# Shaping a nanobody interface against UDP-glucose 4-epimerase

The starting design was a 113-residue nanobody set against UDP-glucose 4-epimerase from Bacteroidota. Every structure and binding outcome described here was computed, not measured.

Target sequence: MNQIKITALAKDVVRQLQNRHGRLMFHISGGCCDGTQPQCYELGEFRLGEVDIKLGDVCDCAIYTTNDQLAFWKDTELTLDVSPGKGGGFSLEAPLGVRFIMKSSKCALNS

Starting nanobody: QVQLVESGGGLVQPGRSLRLSCAASGYTVSSYSTAWYRQAPGKQRELVASIYRSGYTYYADSVKGRFTISRDNGKNTVYLQMNSLKPEDTAVYYCNVHAGGYWGQGTQVTVSS

Modelled complex:
């Protein structure tokens, strides 16, 4: 079971969101190397289906992905971080002016 | 099947008010975060307001203090009250459910003398 890491900045954002909304969860449905933005929901808001697989935990928040993405993520080191600027949606962090990002060792090809 | 139907748009003079409705079927509005977006001709679609499952609301700076998002669980409907309308509010307004990615067809709002 891979431990998902979190940066200090992302941990602070998660704590602020937990104070505002209660328990949280994350879901990743997009690809890795084109920039991956996990979506943050209140726990129970995203209805998990047959395609959804738990990838791991961070700050007591479950992170899910889809079964077609699981092979891509399972053999990589993952870090949850935040970036300035809003993403394309209204994920829970959007009002804070940031977006969650998932960093993967596979997607650090130029590092 | 999830459906979102927007209504309440129209042509109004600056300074007037409109209330948009997003009537939902196939899910319960109190269980999901809902947002209003708008798209003016030749522009990118932009977030206007959101109401999260927790009840927390967010407004874009351009509408803050003038627009109010709310929901009525009994009618399974999310509303956008738009006061003090300006010509720059002219757009097609869409409602959207975050967790499912569902969109309505949109309702036109035109603010013009």
């Amino acid at each position: 079971m891979n431990q998902i890491k979190i940066t200090a900045l992302a941990k602070d954002v998660v704590r602020q969101l937990q104070n505002r909304h209660g328990r949280l969860m994350f879901h990743i449905s997009g690809g890795c190397c084109d920039g991956t933005q996990p979506q943050c929901y209140e726990l129970g808001e995203f209805r998990l289906g047959e395609v959804d697989i738990k990838l791991g935990d961070v700050c007591d928040c479950a992170i899910y992905t889809t079964n077609d993405q699981l092979a891509f993520w399972k053999d990589t080191e993952l870090t949850l971080d935040v970036s300035p600027g809003k993403g394309g949606g209204f994920s829970l962090e959007a009002p804070l002016g940031v977006r969650f990002i998932m960093k993967s060792s596979k997607c650090a090809l130029n590092s | 099947q999830v459906q979102l139907v927007e209504s309440g748009g129209g042509l109004v003079q600056p300074g007037r008010s409109l209330r948009l409705s997003c009537a939902a079927s196939g899910y319960t509005v109190s269980s999901y975060s809902t947002a209003w977006y708008r798209q003016a001709p030749g522009k990118q679609r932009e977030l206007v307001a959101s109401i999260y499952r927790s009840g927390y609301t967010y407004y874009a700076d351009s509408v803050k203090g003038r627009f109010t998002i709310s929901r009525d669980n009994g009618k399974n409907t999310v509303y956008l009250q738009m006061n003090s309308l300006k010509p720059e509010d002219t757009a097609v307004y869409y409602c959207n459910v975050h967790a499912g990615g569902y969109w309505g067809q949109g309702t036109q709002v035109t603010v013009s003398s």

Residues are numbered sequentially along each chain, not by an antibody scheme. The binder's CDR1 met target Glu45, CDR2 spread across target Arg20, His21, Glu42 and Pro95, and CDR3 lay against target Tyr41. Side chains from all three loops and the framework gathered around target Phe90.

Each step tried one or more swaps on the template, meaning the best design so far.

## CDR1 and the middle of CDR2

The Y52M variant was predicted to be a far weaker binder than the template. In CDR2, Tyr52 had rested against target His21, Phe90, Leu92 and Pro95 and hydrogen-bonded to the Phe90 backbone. Methionine has neither the ring nor the hydroxyl, which may explain why no reliable binding position emerged.

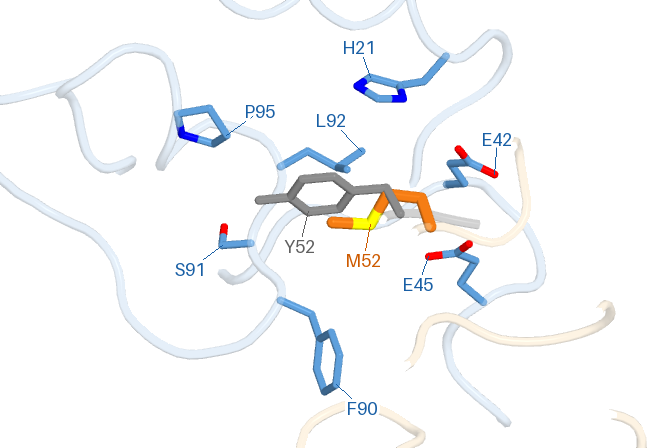
Y52M, with the old side chain gray, the new one orange and target residues, including His21, Phe90 and Pro95, blue. Here and below, any dashes link polar atoms that lie close in one sampled model; only those that persist from model to model count as bonds in the text.

With Y32M in place, the modelled binder appeared to roughly match the template, which was retained. Tyr32 in CDR1 had leaned on target Glu45, whereas methionine only grazed it, suggesting that this packing contributed little.

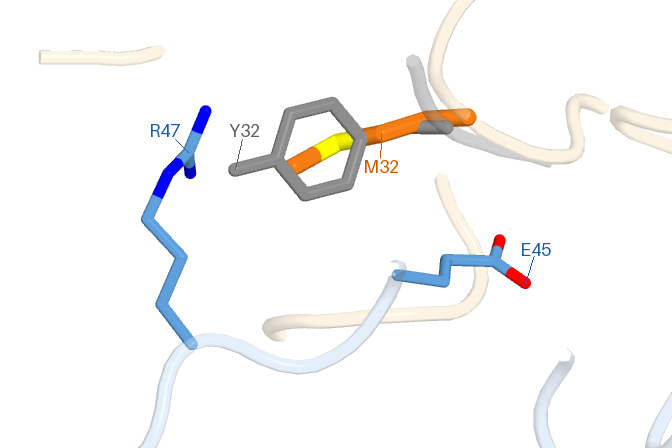
Y32M beside target Glu45 and Arg47.

The CDR1 swap A35R was predicted to weaken binding. Ala35 had touched target Phe90; arginine instead formed a salt bridge with target Glu45. The binder shifted, and its Leu47 and Ser50 also left Phe90. The new charge pair apparently could not repay the lost packing.

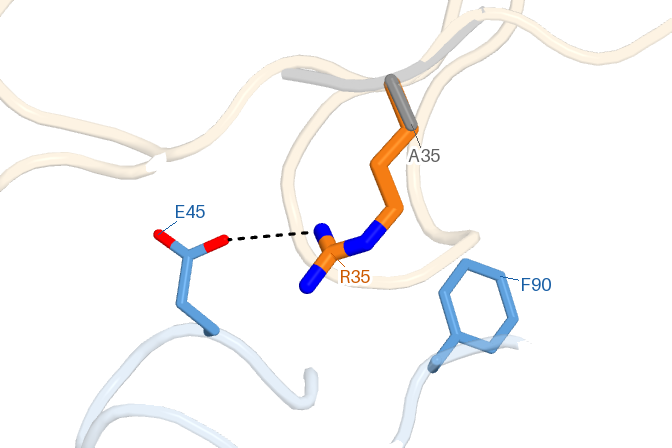
A35R near target Glu45 and Phe90, with the old binder laid onto the new pose.

The R53K variant was expected to bind about as strongly as the template and was not kept. Arg53 in CDR2 had contacted target Glu42 and Glu45 and hydrogen-bonded to the target's Gly44 backbone. Lysine kept only the Glu42 contact, so a flexible, positive side chain may have been enough beside this acidic patch.

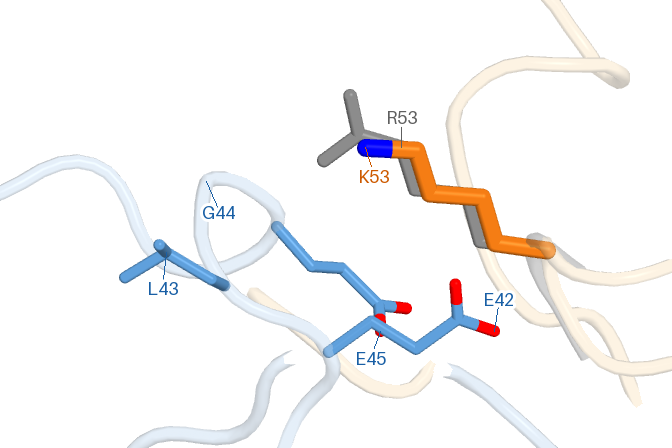
R53K beside target Glu42, Gly44 and Glu45.

Computed binding by the S33D variant trailed far behind the template's. Binder Ser33 had hydrogen-bonded to target Glu45 through both backbone and side chain. The variant could not be placed with confidence, plausibly because aspartate set one negative charge against another.

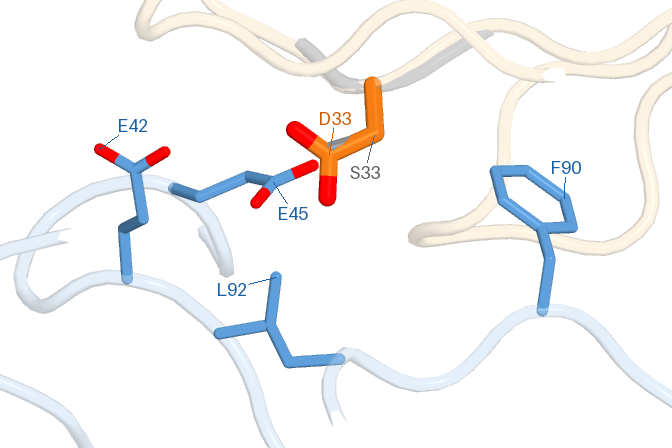
S33D near target Glu42 and Glu45, with the variant laid onto the earlier design's pose.

The S54N variant was modelled as a much weaker binder than the template. Ser54 in CDR2 had hydrogen-bonded to target His21 and Glu42. Asparagine is also polar, yet it gave no dependable pose, suggesting that serine's small size mattered.

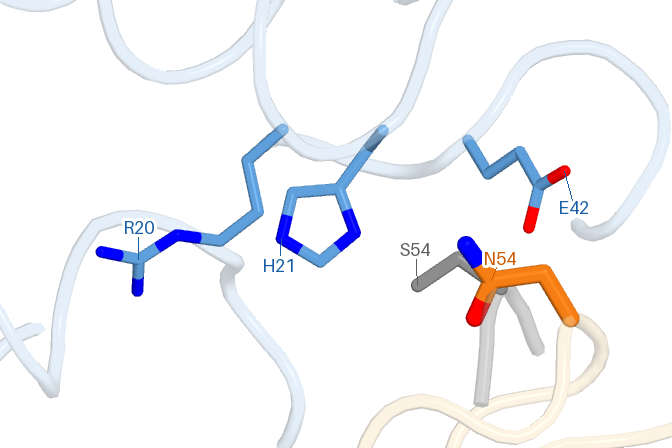
S54N among target Arg20, His21 and Glu42.

With Y32L+R53H in place, the binder was predicted to underperform the template badly. Both original residues had touched target Glu45, and the variant found no convincing fit. Histidine, shorter than arginine and mostly neutral, was the likelier cause given that methionine was tolerated at position 32, but neither swap was tested alone.

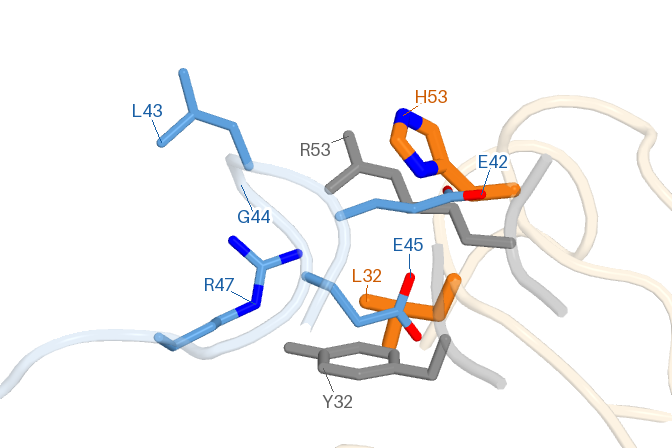
Y32L+R53H near target Glu42, Glu45 and Arg47.

The CDR2 swap S54W sharply weakened predicted binding. A bulky indole replaced the hydroxyl that had bonded to target His21 and Glu42, and the binder's placement became uncertain. As with asparagine, a lack of room was a reasonable explanation.

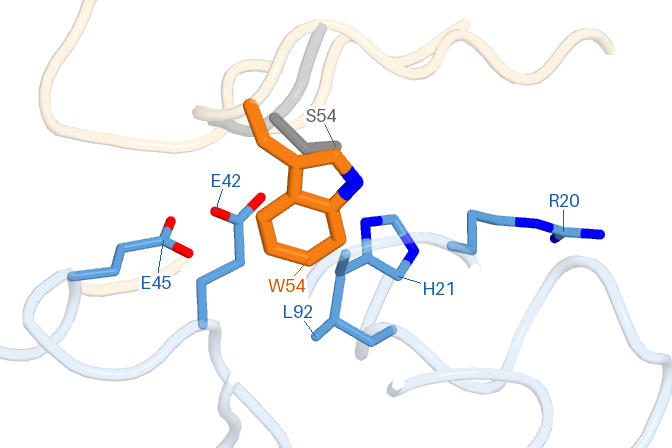
S54W near target Arg20, His21 and Glu42, with the variant laid onto the earlier design's pose.

## Around target Phe90

The H98R variant was expected to bind about as strongly as the template, which stayed unchanged. His98 in CDR3 had hydrogen-bonded to target Gln39 and touched target Tyr41, Phe90 and Ser91. Arginine kept both aromatic neighbors, bonded to the target's Cys40 backbone and formed a salt bridge with its Glu45, while binder Ala99 lost contact with Tyr41. Gains and losses seemed to cancel.

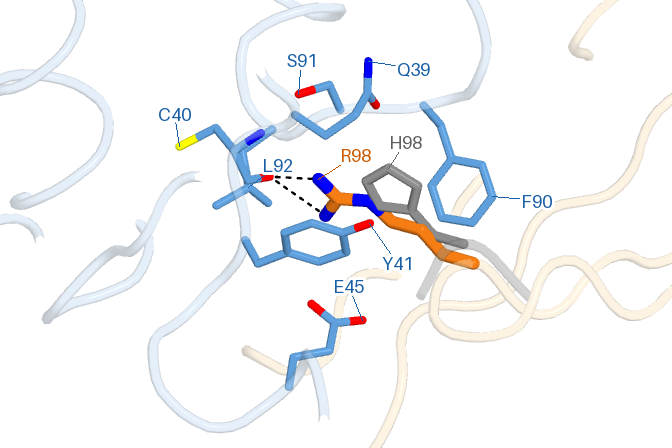
H98R among target Gln39, Cys40, Tyr41, Glu45 and Phe90.

Predicted binding by the S50L variant surpassed the template's. Both serine and leucine touched target Phe90 from CDR2, but leucine's larger nonpolar surface probably suited the ring better. Binder His98 also gained a hydrogen bond to target Glu45, although binder Tyr37 and Leu47 left Phe90 and Tyr52 lost its bond to that residue's backbone. This variant became the template.

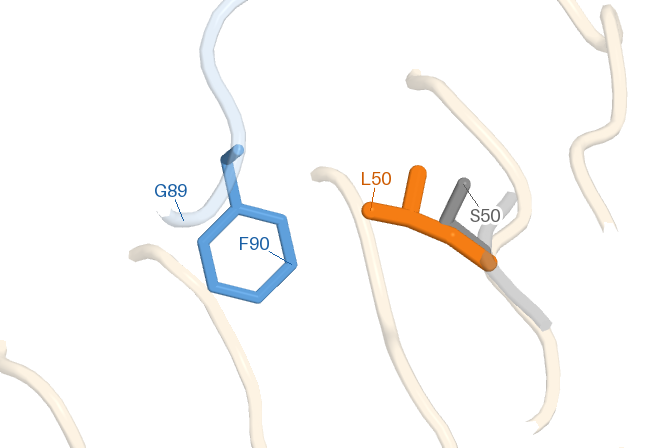
S50L beside target Gly89 and Phe90.

## The flanks of CDR1 and CDR2

The R53Y variant was predicted to be a far weaker binder than the new template. Binder Arg53 had lain along target Glu42 and Glu45, and tyrosine produced no trustworthy pose. Set beside the tolerated lysine, this suggested a preference for positive charge or flexibility over a neutral ring.

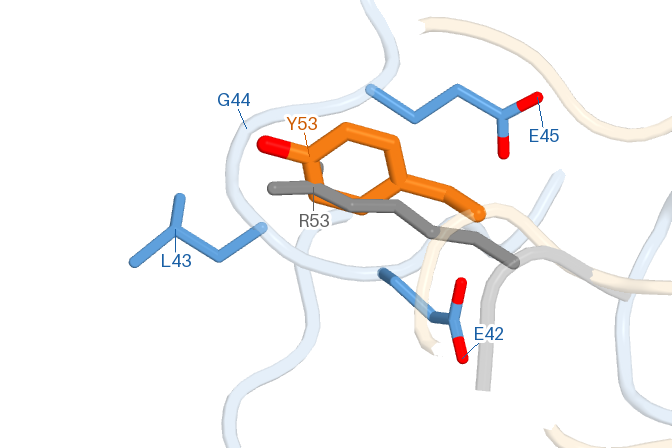
R53Y near target Glu42, Leu43 and Glu45.

With Y58G in place, the modelled binder appeared to underperform the template. Tyr58 in CDR2 had covered target Ala94 and Pro95, while glycine scarcely reached the proline. Binder Tyr59 and Asp61 gained polar contacts with target Lys86, apparently too little to replace the ring's packing.

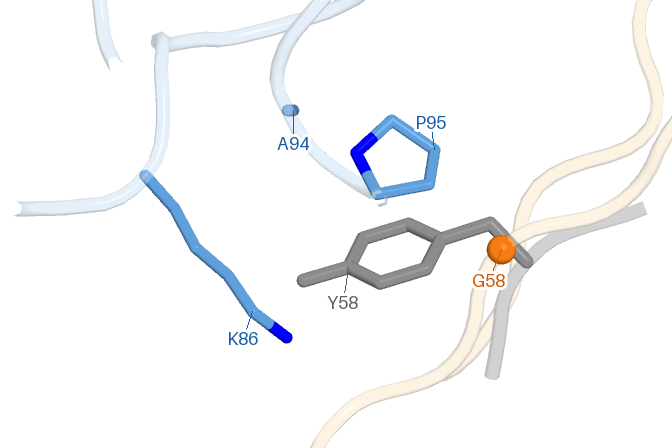
Y58G beside target Lys86, Ala94 and Pro95.

The CDR1 swap Y32D weakened computed binding. Where tyrosine had rested on target Glu45, aspartate brought a like charge close. Since methionine had been tolerated earlier, repulsion seemed a better explanation than loss of the ring.

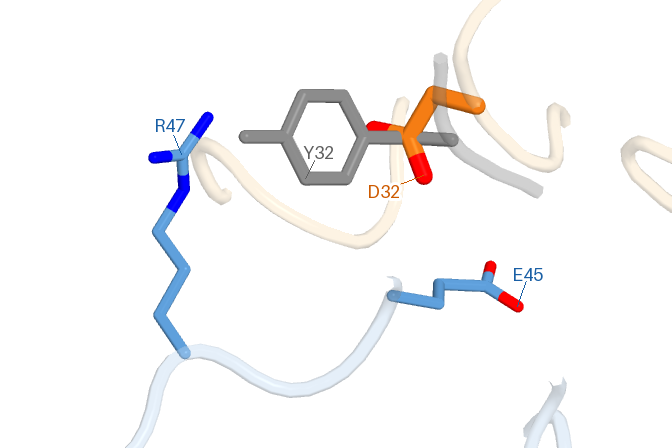
Y32D beside target Glu45 and Arg47.

The A35M+Y58H variant was expected to bind much less strongly than the template. Binder Met35 still touched target Phe90, and binder His58 still touched target Ala94 and Pro95. Elsewhere, despite some new contacts, binder Asn96 lost Phe90 and binder His98 lost target Glu45. Methionine may have crowded CDR3, but neither swap could be blamed alone.

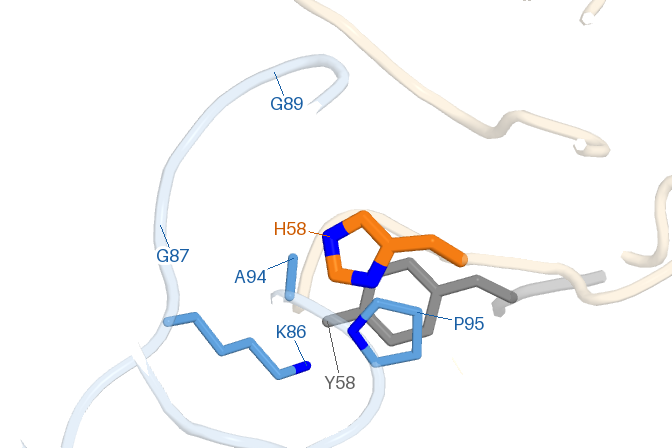
Y58H near target Lys86, Ala94 and Pro95.

## CDR3 and its CDR1 neighbors

Modelled binding by the H98N variant surpassed the template's. Like histidine, binder Asn98 hydrogen-bonded to target Glu45 and touched target Phe90, but it no longer reached target Tyr41. The compact amide may have made that bond more comfortably, though the contacts alone did not explain the gain. H98N was carried forward.

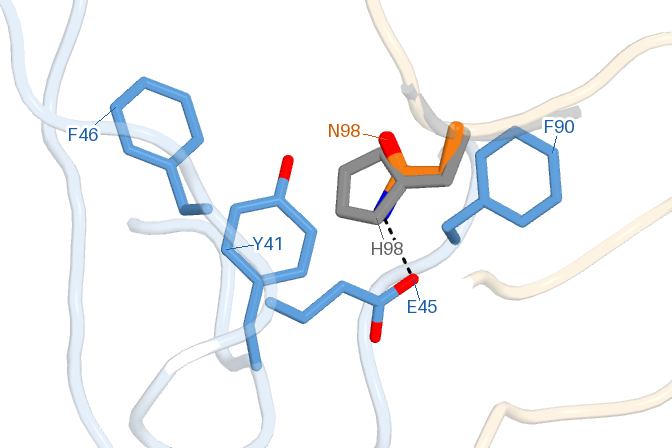
H98N among target Tyr41, Glu45 and Phe90.

The N98Q variant was predicted to be a weaker binder than this updated template. Glutamine, longer by one methylene, touched target Tyr41 but lost the hydrogen bond to target Glu45. Binder Arg53 also traded its bond to the target's Gly44 backbone for a salt bridge with target Glu42. The extra length probably misplaced the amide.

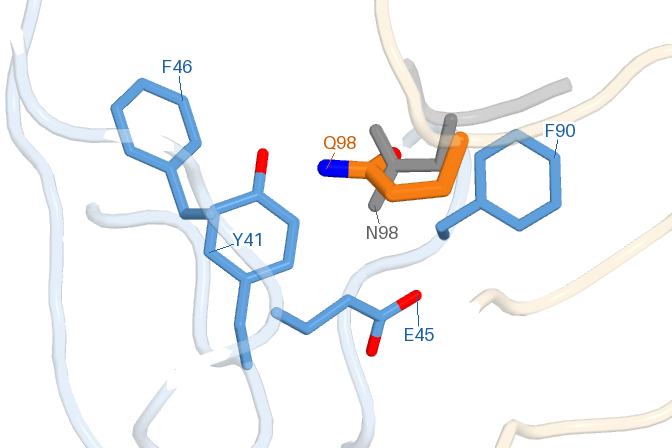
N98Q among target Tyr41, Glu45 and Phe90.

With T34S+A99L in place, the binder was predicted to outbind the template, and both swaps were kept. Position 34 in CDR1 only brushed target Phe90 before and after, and position 99 in CDR3 had no consistent target contact with either side chain. Binder Arg53 gained a hydrogen bond to the target's Leu43 backbone. An indirect effect on loop shape was possible, but the swaps' separate roles remained unknown.

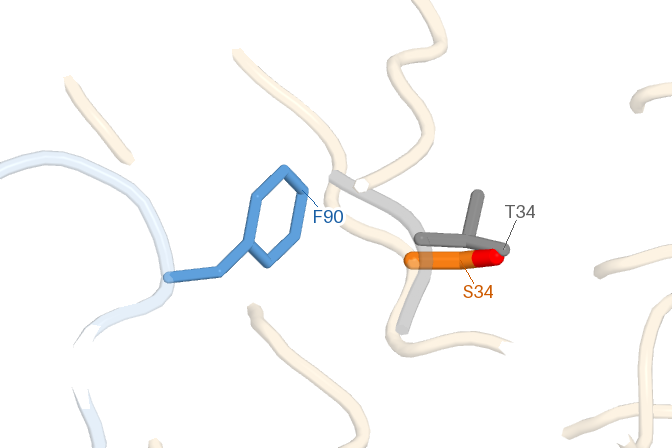
T34S near target Phe90.

## What the target wants from a binder

The best design combined T34S+S50L+H98N+A99L. It was predicted to bind far better than the starting nanobody, with a confidently modelled interface.

Final nanobody: QVQLVESGGGLVQPGRSLRLSCAASGYTVSSYSSAWYRQAPGKQRELVALIYRSGYTYYADSVKGRFTISRDNGKNTVYLQMNSLKPEDTAVYYCNVNLGGYWGQGTQVTVSS

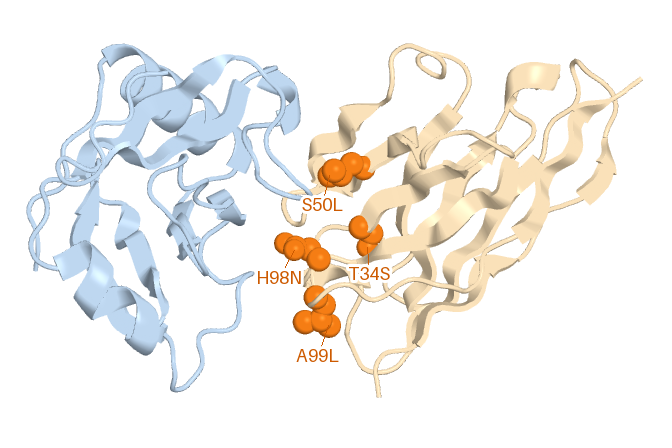
The whole final complex, with the target pale blue, the binder pale orange and side chains that differ from the start as orange spheres.

The predictions favored nonpolar cover for the target's Phe90 and Pro95. On the binder, that meant leucine at 50, small alanine at 35 and tyrosines at 52 and 58. They also favored compact hydrogen-bonding residues: binder Ser33 and Asn98 facing target Glu45, and binder Ser54 facing target His21 and Glu42. Binder position 53 did best with a long, positive side chain, while Ser34 and Leu99 were supported only as a pair. Binder Tyr56 kept its hydrogen bond to target Arg20 in the final model, but its importance went untested.

The predictions argued against acidic side chains near target Glu45 and, on the binder, against extra bulk at 54 or probably 35, a neutral ring at 53, and removing the rings at 52 or 58. An added salt bridge was no guarantee of better predicted binding, especially when packing or a hydrogen bond was lost in exchange.